Q: The target is a Fic family protein from Methanomicrobiales, possibly just one domain of it.

Target sequence: MRRLLISLRKEPLRTNDAMRCLGLSHRPTFLYDSLRPAIQTGFVEMTQPDSPRSPTQKYRLTERGRRYLQRYVTS

Starting minibinder: MSRKKLFRKYKRILKRFGLKGLSKRDRDIFVREFVKYRIKGWSPNRAFGDAYQYAEKKGIEVDVEKYFENEEEVAKEMAAQ

Predicted structure:
């Protein structure tokens, strides 16, 4: 979770770009163990929520995600 | 391990890492759903996300930040005998 949120600090990213930042190559593991839970729990959101399968879909931090990173950095 | 034993084990673990503020009823609802997904072979984080989504629809407020602050410890304890 933490490393995923760090990768999204500066700008929204596509899935492959986020995985590249984390040095990951196995897409299903990243999707199900990191990205999907982060979206379900409100840390990350789609930039195009009405087009979930869009080839230009990106993922960005929510307000919760940004607050979580602030808390982690200061603690 | 039986479903009943998993329920008790995961309830004990998750009570410390996200479910502390819940009533017994709400905690049991969440843990029952979590066990269902774990038995299907979902990782702890995948199971937590799906159980959270179910619980949220029922108005159960889970401390997701507490869980993810401790996600590595949670995974270790769930893998332990």
């Amino acid at each position: 979770m933490r490393r995923l949120l760090i990768s999204l600090r500066k700008e929204p990213l596509r899935t492959n770009d986020a995985m590249r930042c984390l040095g990951l190559s196995h897409r299903p593991t990243f999707l199900y163990d990191s990205l999907r839970p982060a979206i379900q729990t409100g840390f990350v959101e789609m930039t195009q929520p009405d087009s979930p399968r869009s080839p230009t879909q990106k993922y960005r931090l929510t307000e919760r995600g940004r607050r979580y990173l602030q808390r982690y950095v200061t603690s | 391990m039986s479903r009943k034993k998993l329920f008790r084990k995961y309830k004990r673990i998750l009570k410390r890492f996200g479910l502390k503020g819940l009533s017994k009823r709400d905690r049991d609802i969440f843990v029952r759903e979590f066990v269902k997904y774990r038995i299907k072979g979902w990782s702890p984080n995948r199971a937590f996300g799906d159980a959270y989504q179910y619980a949220e629809k029922k108005g159960i407020e889970v401390d997701v930040e507490k869980y993810f602050e401790n996600e590595e410890e949670v995974a270790k304890e769930m893998a332990a005998q």

A: All structures and binding effects here are computed rather than measured, so they may be mistaken.

Q: Is the binder's D50E variant predicted to bind the target worse?

A: No, better. In helix 3, both residues form a salt bridge with target R36 and a hydrogen bond to target Q40. Glutamate's extra methylene may let it reach those partners more comfortably. E50 is kept.

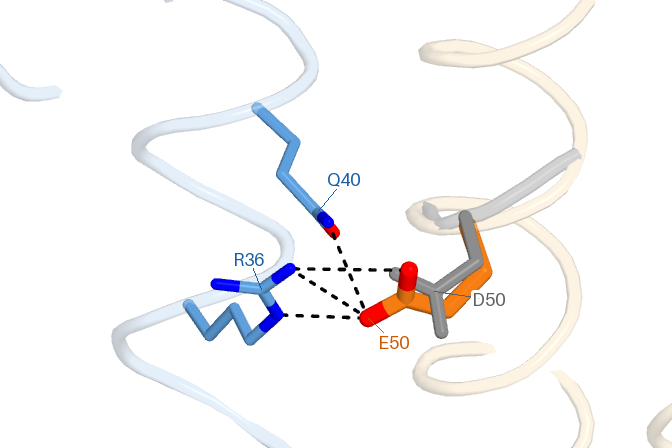
D50E beside target R36 and Q40, with the old side chain gray, the new one orange and target residues blue. Only one of the repeated predictions is pictured each time, with dashes for its possible hydrogen bonds; the text goes by what most predictions agree on, which may be fewer bonds.

Q: If Y52F, E56K and F68W also go in, is the modelled complex more or less stable?

A: More stable. In helix 4, W68 keeps phenylalanine's packing against target M1, T41 and F43, adds target P37 and Y68, and hydrogen-bonds to T41. F52 still rests on target Q40 and T41, while position 56 makes no lasting contact either way. Nearby, binder E65 loses its salt bridge to target R71 but gains packing on target Y68. The larger indole is a plausible cause, though it is not tested alone. All three join the incumbent.

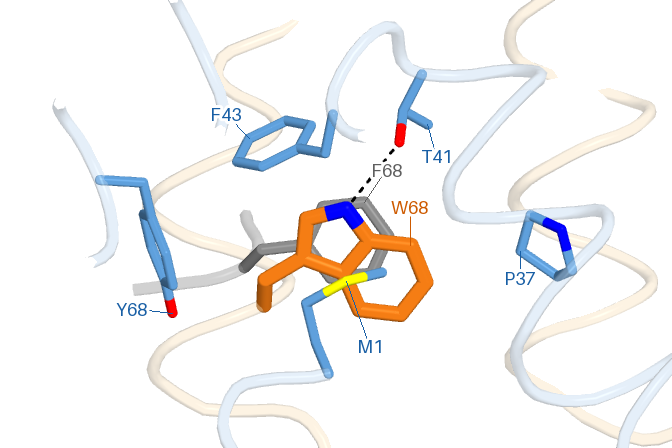
F68W among target M1, P37, T41, F43 and Y68.

Q: What would you expect V74I to do to binding strength?

A: Probably nothing. Neither side chain at this helix 4 position steadily touches the target, so the incumbent keeps valine.

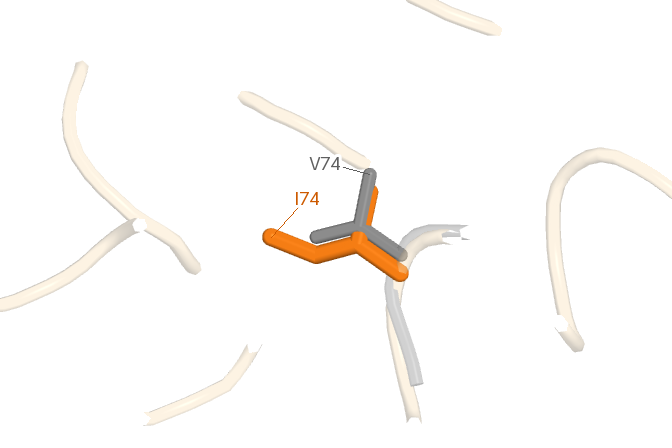
V74I, with no target residue close enough to draw.

Q: Is R46M predicted to bind worse?

A: Yes, worse. Methionine lies against target Y32 from helix 3, as arginine does, and binder Q53 shifts its hydrogen bond to the backbone of target Q40. Arginine's positive charge may suit the tyrosine ring and the nearby target D33 better. R46 stays.

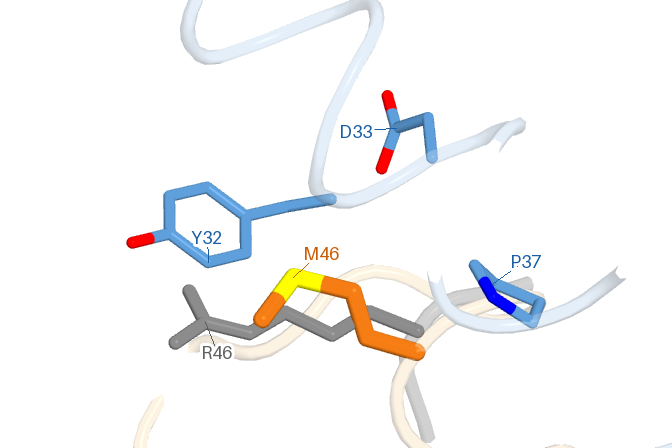
R46M near target Y32, D33 and P37.

Q: With G49N, E65I and E71Y together, is the modelled complex more or less stable?

A: Far less stable, with no reliable binding arrangement. In the incumbent, G49 just grazes target P37 and Q40, E65 pairs with target R64 and lies against target F43 and Y68, and E71 hydrogen-bonds to the backbone of target M1. Crowding at 49 or the loss of either acid could be responsible. None is kept.

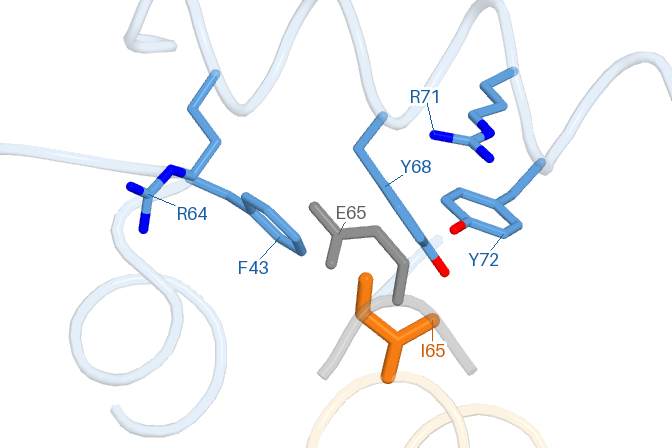
E65I near target F43, R64, Y68, R71 and Y72.

Q: What would you expect from F52S with E65M?

A: Probably much weaker binding. Serine gives up phenylalanine's packing on target Q40 and T41. Methionine still touches target F43 and Y68 but cannot form the salt bridge with target R64. Binder F48 and V64 also lose T41, suggesting that the whole patch loosens. The incumbent stands.

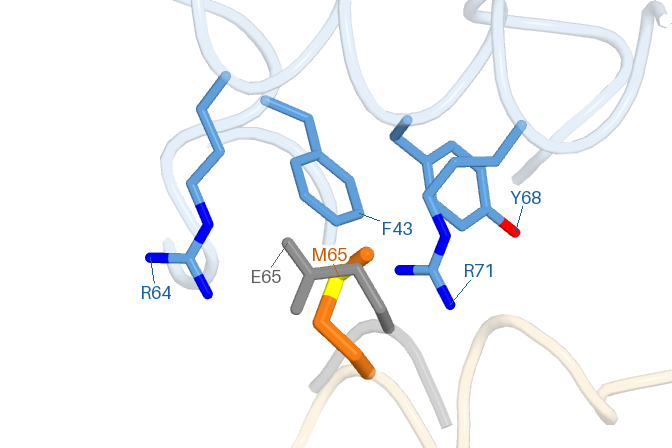
E65M near target F43, R64, Y68 and R71.

Q: Is the variant with F34Y and F52I predicted to bind worse?

A: No, better. I52 holds on to target T41 but leaves Q40, whose backbone now takes a hydrogen bond from binder K56. Position 34, in helix 2, has no lasting target contact before or after. The more compact isoleucine may let K56 approach, although an indirect effect of Y34 is possible. Both are carried forward.

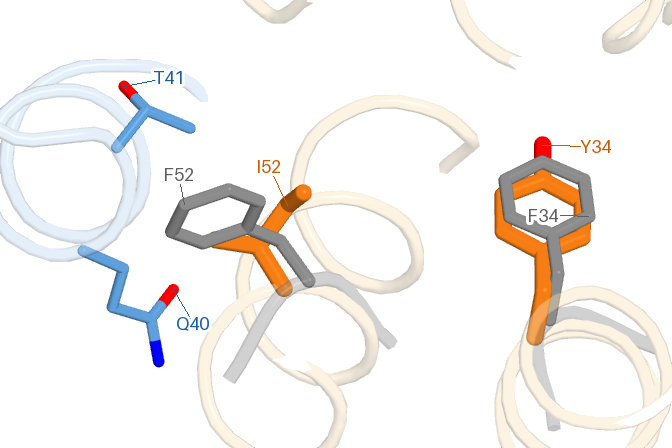
F52I and F34Y, with target Q40 and T41.

Q: If R46D, G49Y and I52Y go in, is the modelled complex more or less stable?

A: Far less stable, and the binder finds no convincing placement. Aspartate reverses the charge that sat against target Y32, near the acidic D33. Tyrosine at 49 adds a ring where glycine already skims the target. The starting design accommodates Y52 against target T41, so the other two look more suspect. All are dropped.

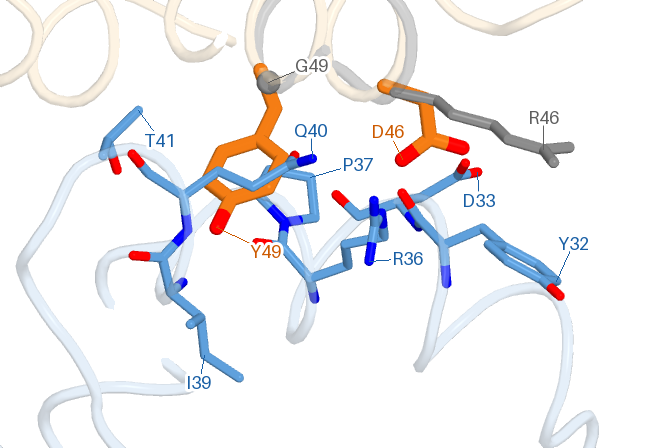
G49Y and R46D laid onto the earlier design's pose, near target Y32, D33, R36, P37, Q40 and T41.

Q: What would you expect V35A to do to binding?

A: Probably nothing. This helix 2 position has no steady target contact with either residue. Binder W68 loses touch with target Y68, at no apparent cost. V35 stays.

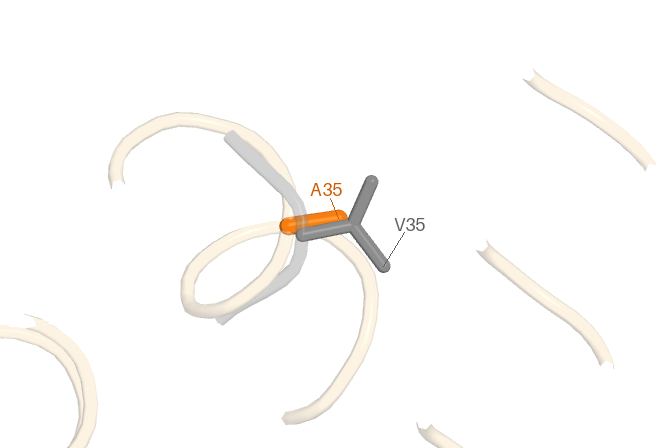
V35A, with no target residue near enough to show.

Q: Is the combination of N45G, Q53F and E69D predicted to bind worse?

A: Yes, far worse. Binder N45, in helix 3, rests on target D33 and hydrogen-bonds to its backbone, whereas glycine only brushes target P37 and may also weaken the helix. F53 replaces a hydrogen bond to target Q40 with packing. D69 keeps the salt bridge to target R71 and trades packing on target Y68 for hydrogen bonds to it and target Y72. The losses in helix 3 seem the likelier cause, and the incumbent remains.

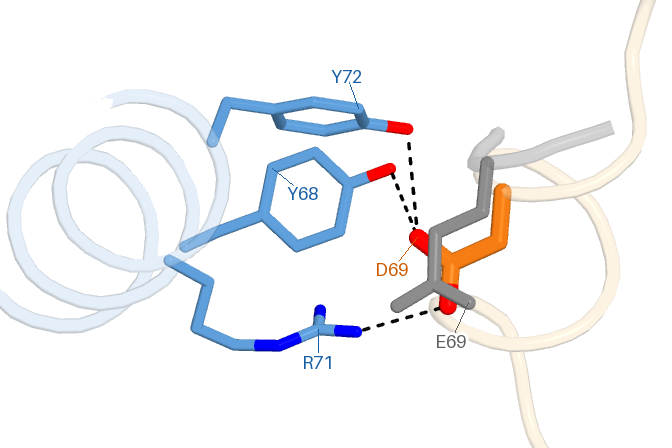
E69D beside target Y68, R71 and Y72.

Q: With R46E, G49F and E65F, is the modelled complex more or less stable?

A: Far less stable, with no trustworthy docked structure. These substitutions put an acid where arginine met target Y32, fill the narrow gap beside target P37 and Q40, and remove the partner of target R64. Each larger residue tried at 49 accompanies this loss of placement, which suggests a tight fit, though other changes always come with it. None is adopted.

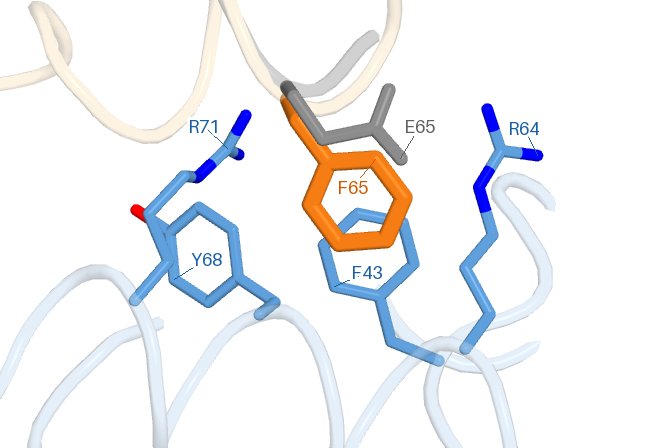
E65F laid onto the earlier design's pose, near target F43, R64, Y68 and R71.

Q: What would you expect from F17K, V64S and W68F?

A: Probably much weaker binding, and again no dependable pose emerges. Serine removes valine's nonpolar surface from against target T41 and F43, and phenylalanine cannot make tryptophan's hydrogen bond to T41. Yet the starting design docks with F68, so that reversal seems insufficient by itself. Binder F17, in a loop without steady target contact, might support the fold. The incumbent keeps all three residues.

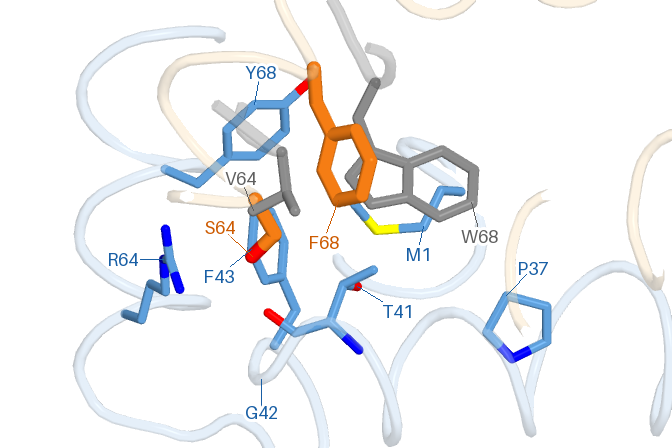
W68F and V64S laid onto the earlier design's pose, near target M1, P37, T41, F43, R64 and Y68.

Q: Is I52S with W68Q predicted to bind worse?

A: Yes, far worse. S52 hardly reaches target T41. Q68 still meets target M1, F43 and Y68 but loses P37 and both the packing and hydrogen bond at T41. Binder K56 also lets go of target Q40. Uncovering T41 from two sides probably explains the drop, and neither substitution is kept.

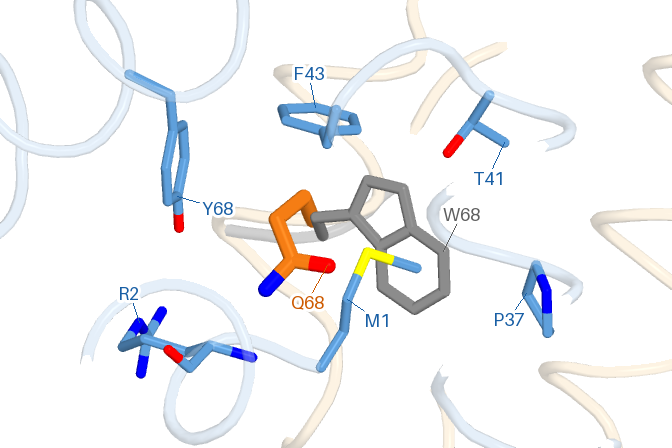
W68Q among target M1, R2, P37, T41, F43 and Y68.

Q: If S43D, I52T and E71G go in, is the modelled complex more or less stable?

A: Far less stable. Binder S43, in a loop, hydrogen-bonds to target D33. Aspartate instead brings two negative charges together, and binder N45 loses D33 too. T52 still touches target T41, but binder K56 loses its bond to target Q40, and G71 no longer holds target M1. Repulsion likely contributes, though the effects cannot be separated. The incumbent stands.

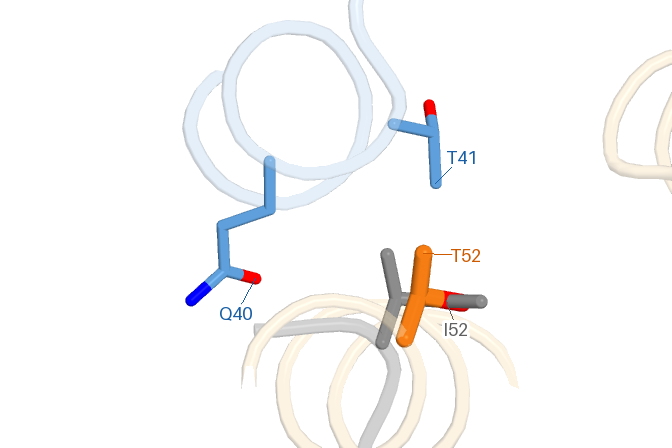
I52T beside target Q40 and T41.

Q: What would you expect V64Y and E65L to do to binding?

A: Probably weaken it greatly. Binder Y64 touches target T41 and gains a hydrogen bond to target R64, but leaves target F43. L65 retains only that phenylalanine, giving up the salt bridge and its packing on target Y68 and R71. Binder F48 and I52 come off T41, perhaps pushed away by the bulky tyrosine. Both are discarded.

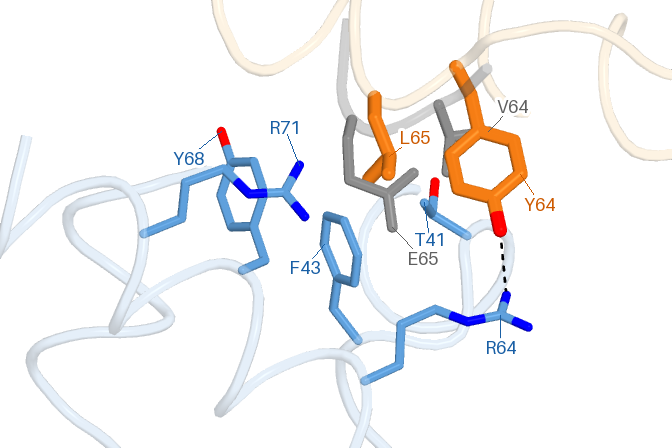
E65L and V64Y near target T41, F43, R64, Y68 and R71.

Q: Is Q53W with E69D predicted to bind worse?

A: No, about equally. W53 rests on target Q40 in place of glutamine's hydrogen bond. D69 again pairs with target R71 and hydrogen-bonds to target Y68 and Y72. Since D69 and an aromatic at 53 are tolerated together here, N45G becomes the main suspect in the earlier round that included it. The incumbent is unchanged.

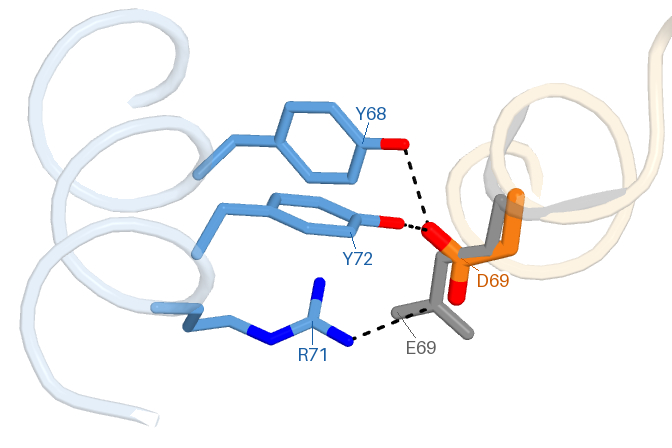
E69D with target Y68, R71 and Y72.

Q: Which design comes out best?

A: The one from the F34Y and F52I round, predicted to bind far better than the start. Overall it carries F34Y, D50E, Y52I, E56K and F68W.

Final sequence: MSRKKLFRKYKRILKRFGLKGLSKRDRDIFVREYVKYRIKGWSPNRAFGEAIQYAKKKGIEVDVEKYWENEEEVAKEMAAQ

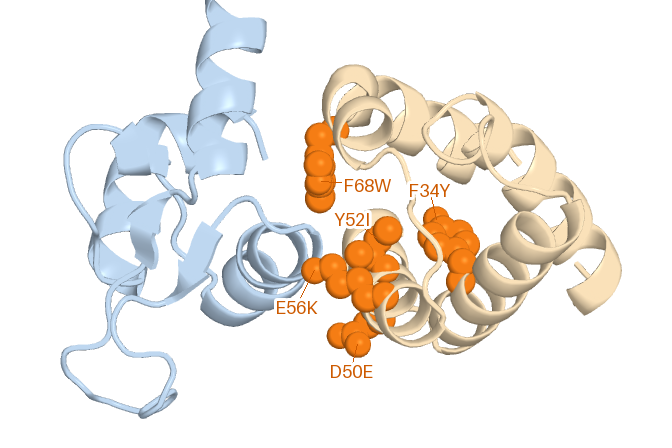
The final complex, with the target pale blue, the binder pale orange and side chains that differ from the start as orange spheres.

Q: What does this target want from a binder?

A: The predictions favor nonpolar cover over target T41 and F43, supplied by binder F48, I52, V64 and W68, with tryptophan also hydrogen-bonding to T41. Around that patch they favor acids at binder positions 50, 65 and 69, facing target R36, R64 and R71 respectively. Binder S43 and N45 engage target D33, R46 lies on target Y32, K56 reaches the backbone of target Q40, and E71 that of target M1. Binder positions 35, 53 and 74 appear more forgiving.

The predictions disfavor methionine or acids at binder position 46, an acid at 43, glycine at 45, anything larger than glycine at 49, small polar residues at 52, serine or tyrosine at 64, nonpolar replacements at 65 and glutamine at 68. Apart from R46M, these warnings all come from combined substitutions, so each is an inference.